A minibinder against an extensin-like C-terminal domain

The surface this minibinder covers is largely helical, with leucines set among polar side chains and bordered by loops and a strand. It belongs to an extensin-like C-terminal domain-containing protein from the Telluria group.

Target sequence: MPQPSAACKRALADATALCPNRNREADGLMGDSAHQQRKSDHNDGNAFDLTHDPESGVDCNLFSKLALLDFRVSYVIWNRQIYNADLAAKGWRPYTGKNGHTHHMHVSVRADLRDIGSPWPWASLES

Starting binder, 63 residues: MTLKERLRRRLAERRAAGKGMSPELYDEIFLFAAKLAGMTVEETGRRAGLTDEEIERLERRAA

Computed backbone of the complex, before any changes:
């Protein structure tokens, strides 16, 4: 079984450090049941879900954009849209999957950078 | 008081009041993150998928 990446674990830890009372009900690091999956970066430990909780300070409208400033990020899904960092000219595009990602954002990290556990952009206000 | 300290205080105040992020605080945090990354406002906005209008607004705020 793959382990959650250092990059993804750090992202959630940084959000908790900034916003200690944040809602974590929609957080995720590992994937769902295999029979419902075709392919998911969560199954490899290369993605995280961060719960949208603007009253605690974790507003995914902001955090989704901050995540894209981090070179480890492959793509972000938030609020019915997806942004693939390798297709930057296309910008945010409609996301047509069943889950609209309106209660959390999904961030996939690049496999070759998954072990880099350095701080995420939202950690800058804490340090 | 540094910019970082001002932003941290404003975020903490809104958390204590149970409020979401104001549009102004949103922009200021984004600009602060861009500065720490060593990126121009335009580079940062393009990276994050902001529209031309949003980038223009941020450039005005940073001026």
């Amino acid at each position: 079984m793959p382990q959650p990446s250092a990059a993804c674990k750090r992202a959630l830890a940084d959000a908790t450090a900034l916003c200690p009372n944040r809602n974590r009900e929609a957080d995720g690091l590992m994937g769902d049941s295999a029979h419902q999956q075709r392919k998911s970066d969560h199954n490899d430990g290369n993605a995280f879900d961060l719960t949208h909780d603007p009253e605690s300070g974790v507003d995914c409208n902001l955090f989704s954009k901050l995540a894209l400033l981090d070179f480890r990020v492959s793509y972000v899904i938030w609020n019915r849209q997806i942004y693939n960092a390798d297709l930057a000219a296309k910008g945010w595009r409609p996301y047509t999957g069943k889950n609209g990602h309106t209660h959390h954002m999904h961030v996939s990290v690049r496999a070759d950078l998954r072990d880099i556990g350095s701080p995420w952009p939202w950690a800058s206000l804490e340090s | 008081m540094t910019l970082k300290e001002r932003l941290r205080r404003r975020l903490a105040e809104r958390r204590a009041a149970g409020k979401g992020m104001s549009p102004e605080l949103y922009d200021e945090i984004f600009l602060f993150a861009a500065k720490l990354a060593g990126m121009t406002v335009e580079e940062t906005g393009r990276r994050a998928g902001l529209t031309d209008e949003e980038i223009e607004r941020l450039e005005r705020r940073a001026a």

At the start, the binder's first helix lies against target L18 and L125, its second against L62, S124 and L125, and its third against K65, L68 and L69. All structures and outcomes here are model predictions, and none comes from experiment. Each step modifies the baseline, the best design so far, and is compared with it.

With R47H, in the binder's third helix, predicted binding drops. The arginine rests on target L68 and L69 and hydrogen-bonds to the L68 backbone, while its own backbone bonds to target Y83. The histidine variant cannot be placed reliably, so it is only an inference that a short, rigid ring lacks the necessary reach. The arginine stays.

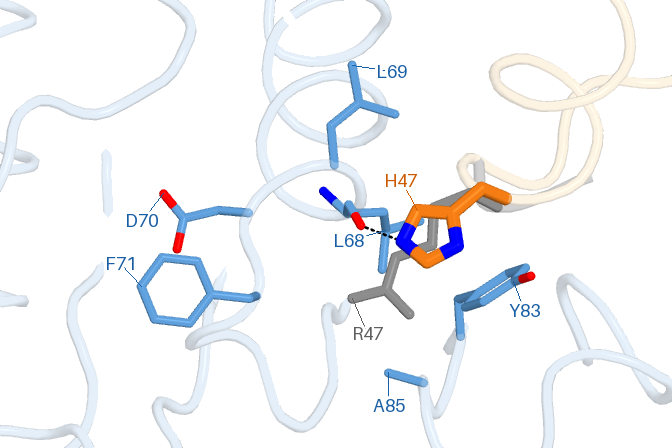
R47H near target L68, L69 and Y83, with the old side chain in gray, the new one in orange and target residues in blue. Each close-up shows one of several predicted models, with close polar atoms joined by dashes; the description keeps to bonds found in a majority of the models.

The next step examines Y26Q, in the second helix, and modelled binding is enhanced. The tyrosine lies against target N61 and L62 and bonds to the N61 backbone. Glutamine keeps the L62 contact and bonds to target D59 instead, while binder M21 gains contact with target G57. A flexible amide probably suits this polar rim better than a large ring. Y26Q joins the baseline.

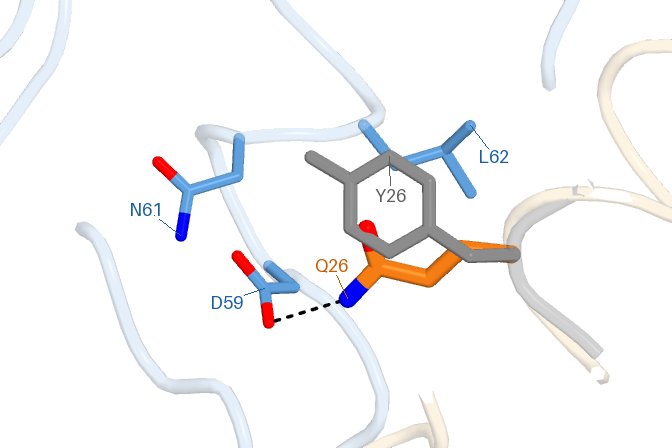
Y26Q beside target D59, N61 and L62.

Carrying L11Q+L50I, the binder is expected to interact more weakly than the baseline. In the first helix, L11 meets target L18, which glutamine only grazes. In the loop after the third helix, L50 meets target K65, whereas isoleucine finds no lasting partner. Binder F32 also loses target S124, and binder R47 loses target L69. Either replacement could be responsible for the poorer packing, and neither is kept.

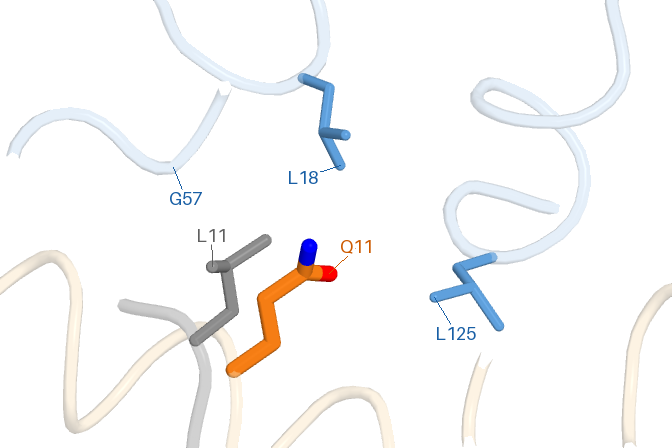
L11Q near target L18, G57 and L125.

F30Q, in the second helix, is predicted to make a far worse binder. In the baseline, the phenylalanine lies against target K65 and L69, where a ring can cover both the leucine and the hydrocarbon stem of the lysine. The glutamine variant yields no dependable structure, but loss of this nonpolar cover is a plausible cause. F30 remains.

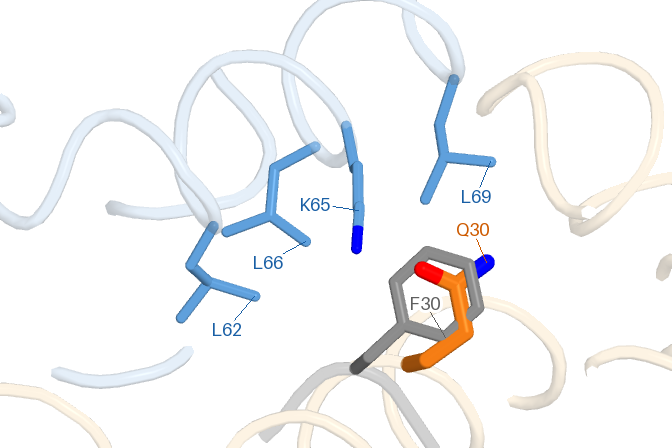
F30Q among target L62, K65, L66 and L69.

Given G20P, in the loop between the first two helices, computed binding rises. Glycine only brushes target P54 and E55, whereas proline settles against P54. Binder R15 gains target C19, although binder M21 gives up target G57. Proline adds a small nonpolar surface and restricts the backbone, and either property may help. The replacement is carried forward.

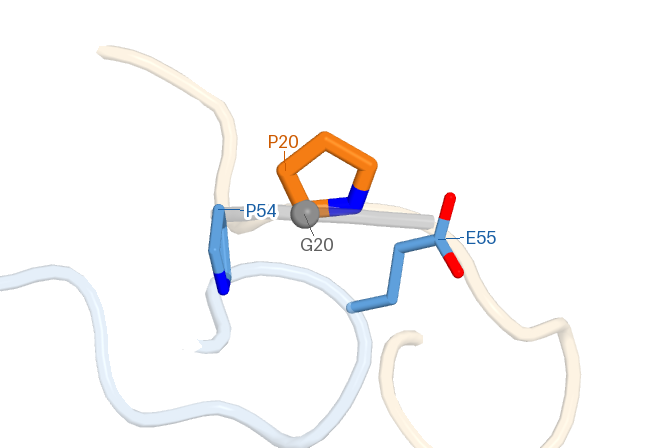
G20P beside target P54 and E55.

K19W, in the same loop, diminishes predicted binding. The lysine hardly reaches the target, while tryptophan spreads over target C19, E55, S56 and G57. The first helix changes partners as well: binder L11 trades target L18 for L125, binder R15 trades target C19 for a salt bridge to E126, and binder K4 loses target L125. The new contacts apparently do not repay this disturbance, and the baseline stands.

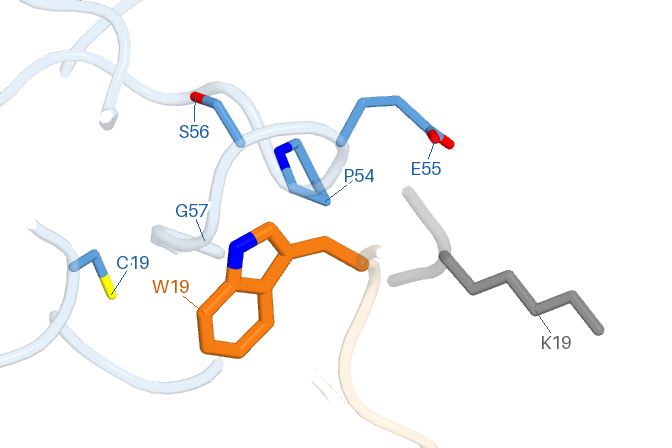
K19W with target C19, E55, S56 and G57.

With K4R, in the first helix, the modelled interaction is about as strong as the baseline's. Both side chains lean on target L125, and arginine adds a hydrogen bond to the target S124 backbone and contact with S127. Such additions near the end of the target chain may be worth little in competition with water. The baseline keeps its lysine.

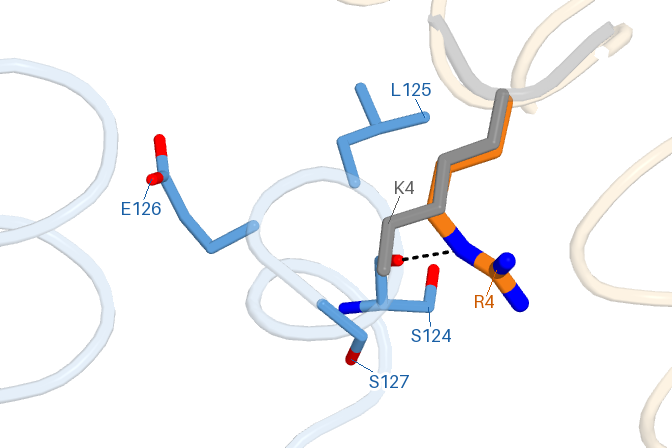
K4R beside target S124, L125 and S127.

The prediction for F32A, in the second helix, is a much poorer binder. The phenylalanine covers target S124 and L125, while alanine holds no consistent contact. Binder R15 also loses target G57, and the backbone of binder R46 loses its bond to target Y83, which suggests that the ring helps seat the whole binder. F32 is retained.

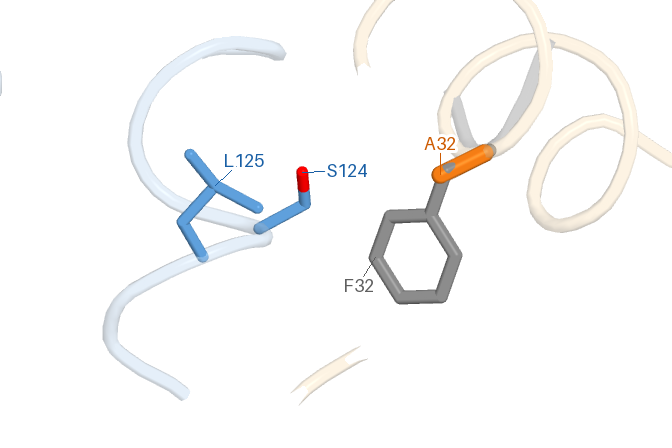
F32A opposite target S124 and L125.

With A33V, one position along the same helix, predicted binding increases. Alanine only skims target L66 and L69, whereas valine fits against L66 and P121. Its additional methyl groups seem to fill a small hydrophobic space without disturbing other contacts. A33V enters the baseline.

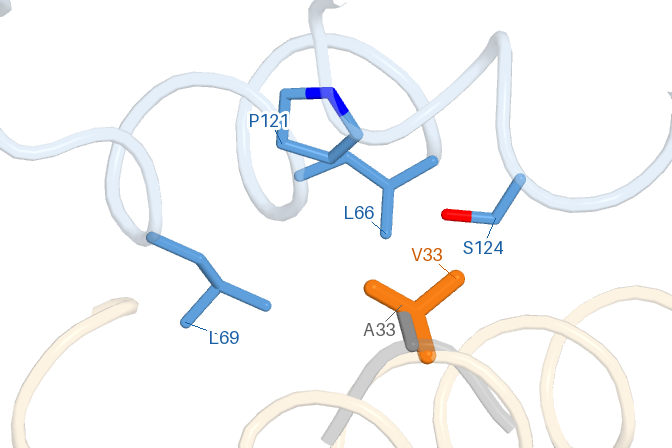
A33V among target L66, L69 and P121.

Here K4R+T44A is examined, and computed binding is enhanced. Arginine again bonds to the target S124 backbone and keeps L125. In the third helix, threonine rests on target L69, which alanine scarcely reaches. K4R alone is neutral on an earlier baseline, which points to T44A or to the combination. Alanine's preference for helices could contribute, but the contacts do not settle the matter. Both replacements are carried forward.

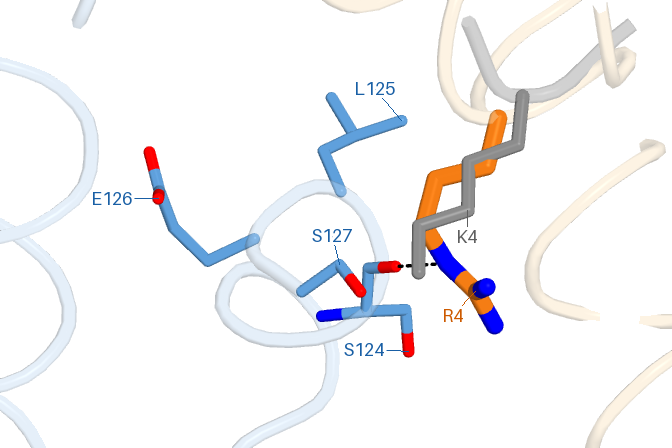
K4R with target S124, L125, E126 and S127.

Carrying P20W, the binder forms a far weaker predicted interaction than the baseline. The loop exchanges proline's contact with target P54 for packing and a hydrogen bond at the backbone of target G57, and binder M21 gains target D59. Meanwhile binder R4 and L7 lose their packing against target L125, and binder L11 leaves target L18. Accommodating the bulky indole appears to unseat the first helix. The proline stays.

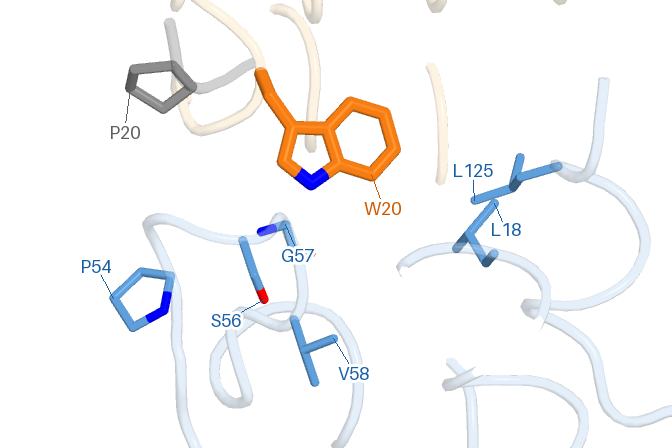
P20W near target L18, P54, G57 and L125, with the old binder laid onto the new pose.

R8P+A44M is modelled as a far worse binder. In the first helix, R8 bonds to the target L125 backbone and lies against E126, while proline meets S127 instead. Methionine at binder position 44 reaches target L69 no better than alanine. Despite some new contacts elsewhere, binder R4 and L7 lose their packing on target L125, and binder L11 shifts off target L18. A helix distorted by proline is a likely cause, though the replacements are not tested separately. Both are set aside.

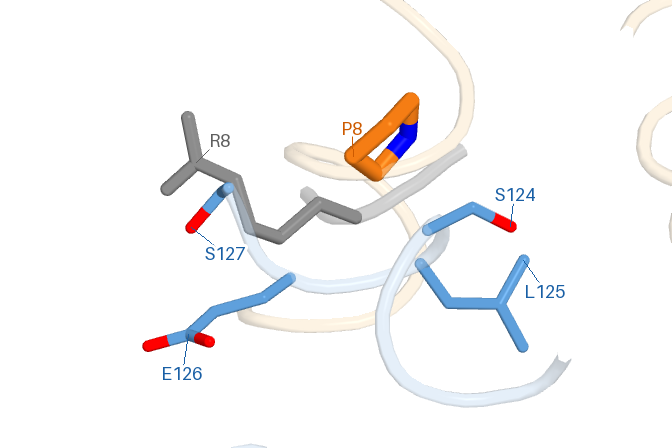
R8P beside target L125, E126 and S127.

Given A48Q, in the third helix, expected binding drops sharply. Alanine sits against target K65, with its backbone bonded to target W92. Glutamine touches K65 and L68, and its backbone bonds to target Y83 instead. Binder V33 gains target L69, but binder R46, R47 and L50 lose target Y83, L69 and K65, respectively. The site seems too tight for a longer side chain, and alanine is kept.

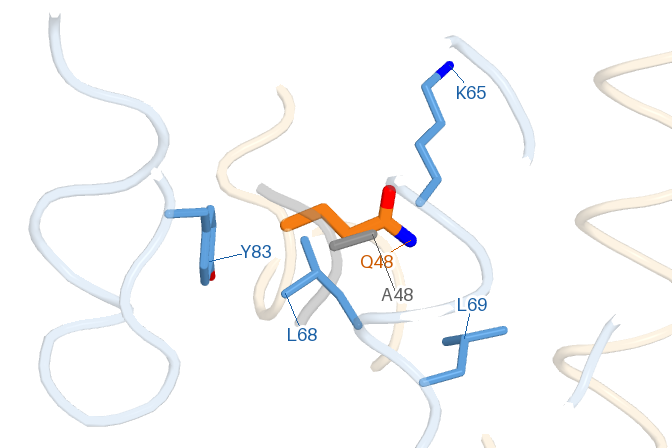
A48Q among target K65, L68, L69 and Y83.

The pair R4E+Q26H diminishes modelled binding. Glutamate keeps neither of arginine's contacts with target S124 and L125, and histidine touches target D59 and L62 without glutamine's hydrogen bond. Binder R8 takes over the bond to target S124, but binder L7 and L11 lose their target leucines. Either replacement could account for the decline, and the baseline is unchanged.

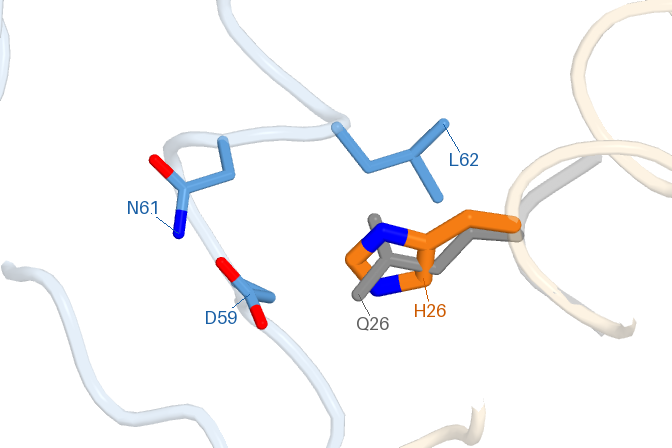
Q26H beside target D59, N61 and L62.

Carrying R15N+R47M, the binder roughly matches the baseline in predicted strength. In the first helix, R15 bonds to the target L18 backbone and touches C19, S56 and G57, while asparagine bonds to the backbone at S56 and G57. Methionine at binder position 47 gives up target L68 but preserves the L69 packing and the backbone bond to Y83. Binder E54 gains a salt bridge to target K65. Gains and losses may cancel, and the pair is not adopted.

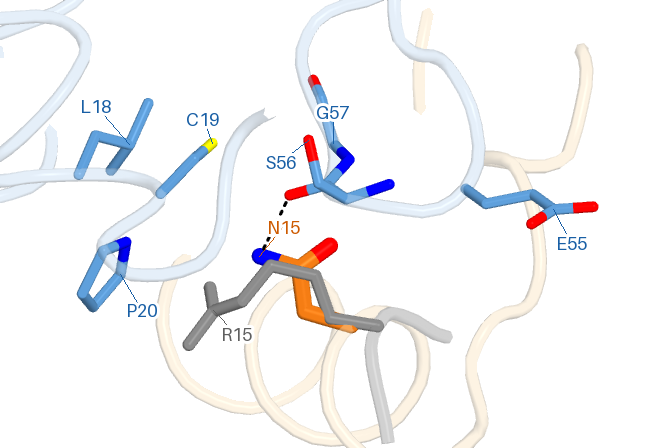
R15N near target L18, C19, S56 and G57.

For F32I, the prediction is a far worse binder. Where phenylalanine covers target S124 and L125, isoleucine only grazes L125. Binder L7 loses target L125 too, and binder R47 loses target L69. Taken with the alanine result, this suggests that the position needs the reach and flat face of the ring, and that hydrophobicity alone is insufficient. F32 stays.

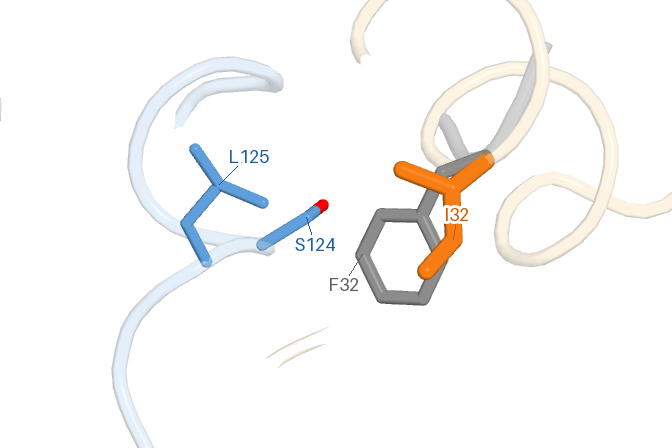
F32I opposite target S124 and L125.

With L50F, computed binding stays about level. Leucine and phenylalanine both rest on target K65 from this binder loop, and the larger ring finds no further partner, which may explain the lack of gain. The leucine is retained.

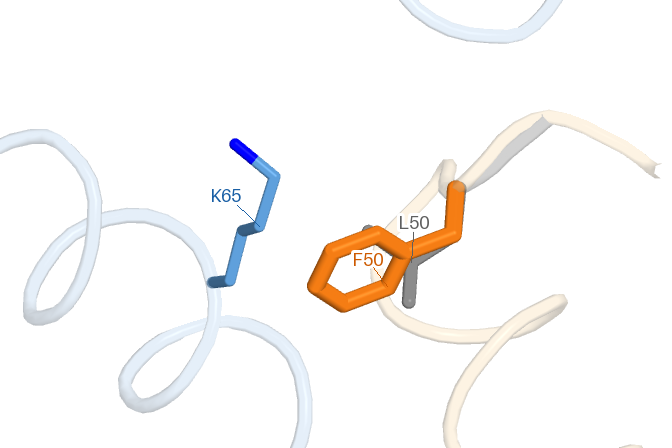
L50F beside target K65.

The best design of the series carries K4R+G20P+Y26Q+A33V+T44A. It is predicted to bind far better than the start, and its interface is modelled with confidence.

Final sequence: MTLRERLRRRLAERRAAGKPMSPELQDEIFLFVAKLAGMTVEEAGRRAGLTDEEIERLERRAA

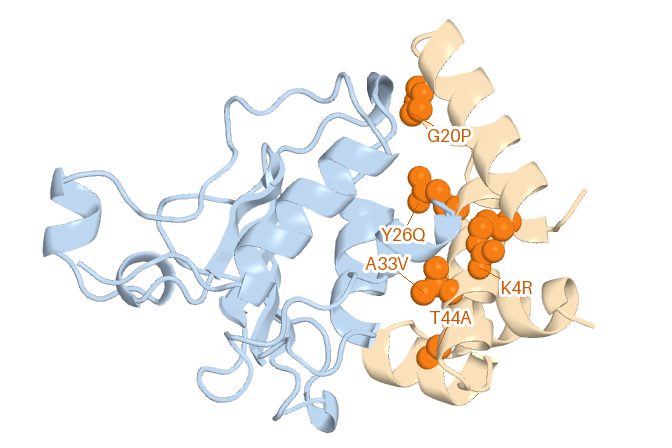
The final complex, with the target in pale blue, the binder in pale orange and the side chains that differ from the start as orange spheres.

Against this target, the predictions favor a nonpolar core on the binder's second helix: aromatic F30 on target K65 and L69, aromatic F32 on target S124 and L125, and compact V33 against target L66 and P121. At the rim they favor a glutamine at binder position 26 that bonds to target D59, and a proline at binder position 20 against target P54. In the preferred arrangement, binder L7 and L11 lie on target L125 and L18, while the first helix's arginines bond to the target backbone. The third helix does best with a small residue at 48 and appears to want a long, flexible one at 47.

The predictions disfavor removing either core ring, adding bulk at binder positions 19, 20 or 48 and, less certainly, placing proline within the first helix. New local contacts tend to count for little when they come at the cost of established packing on the target's leucines.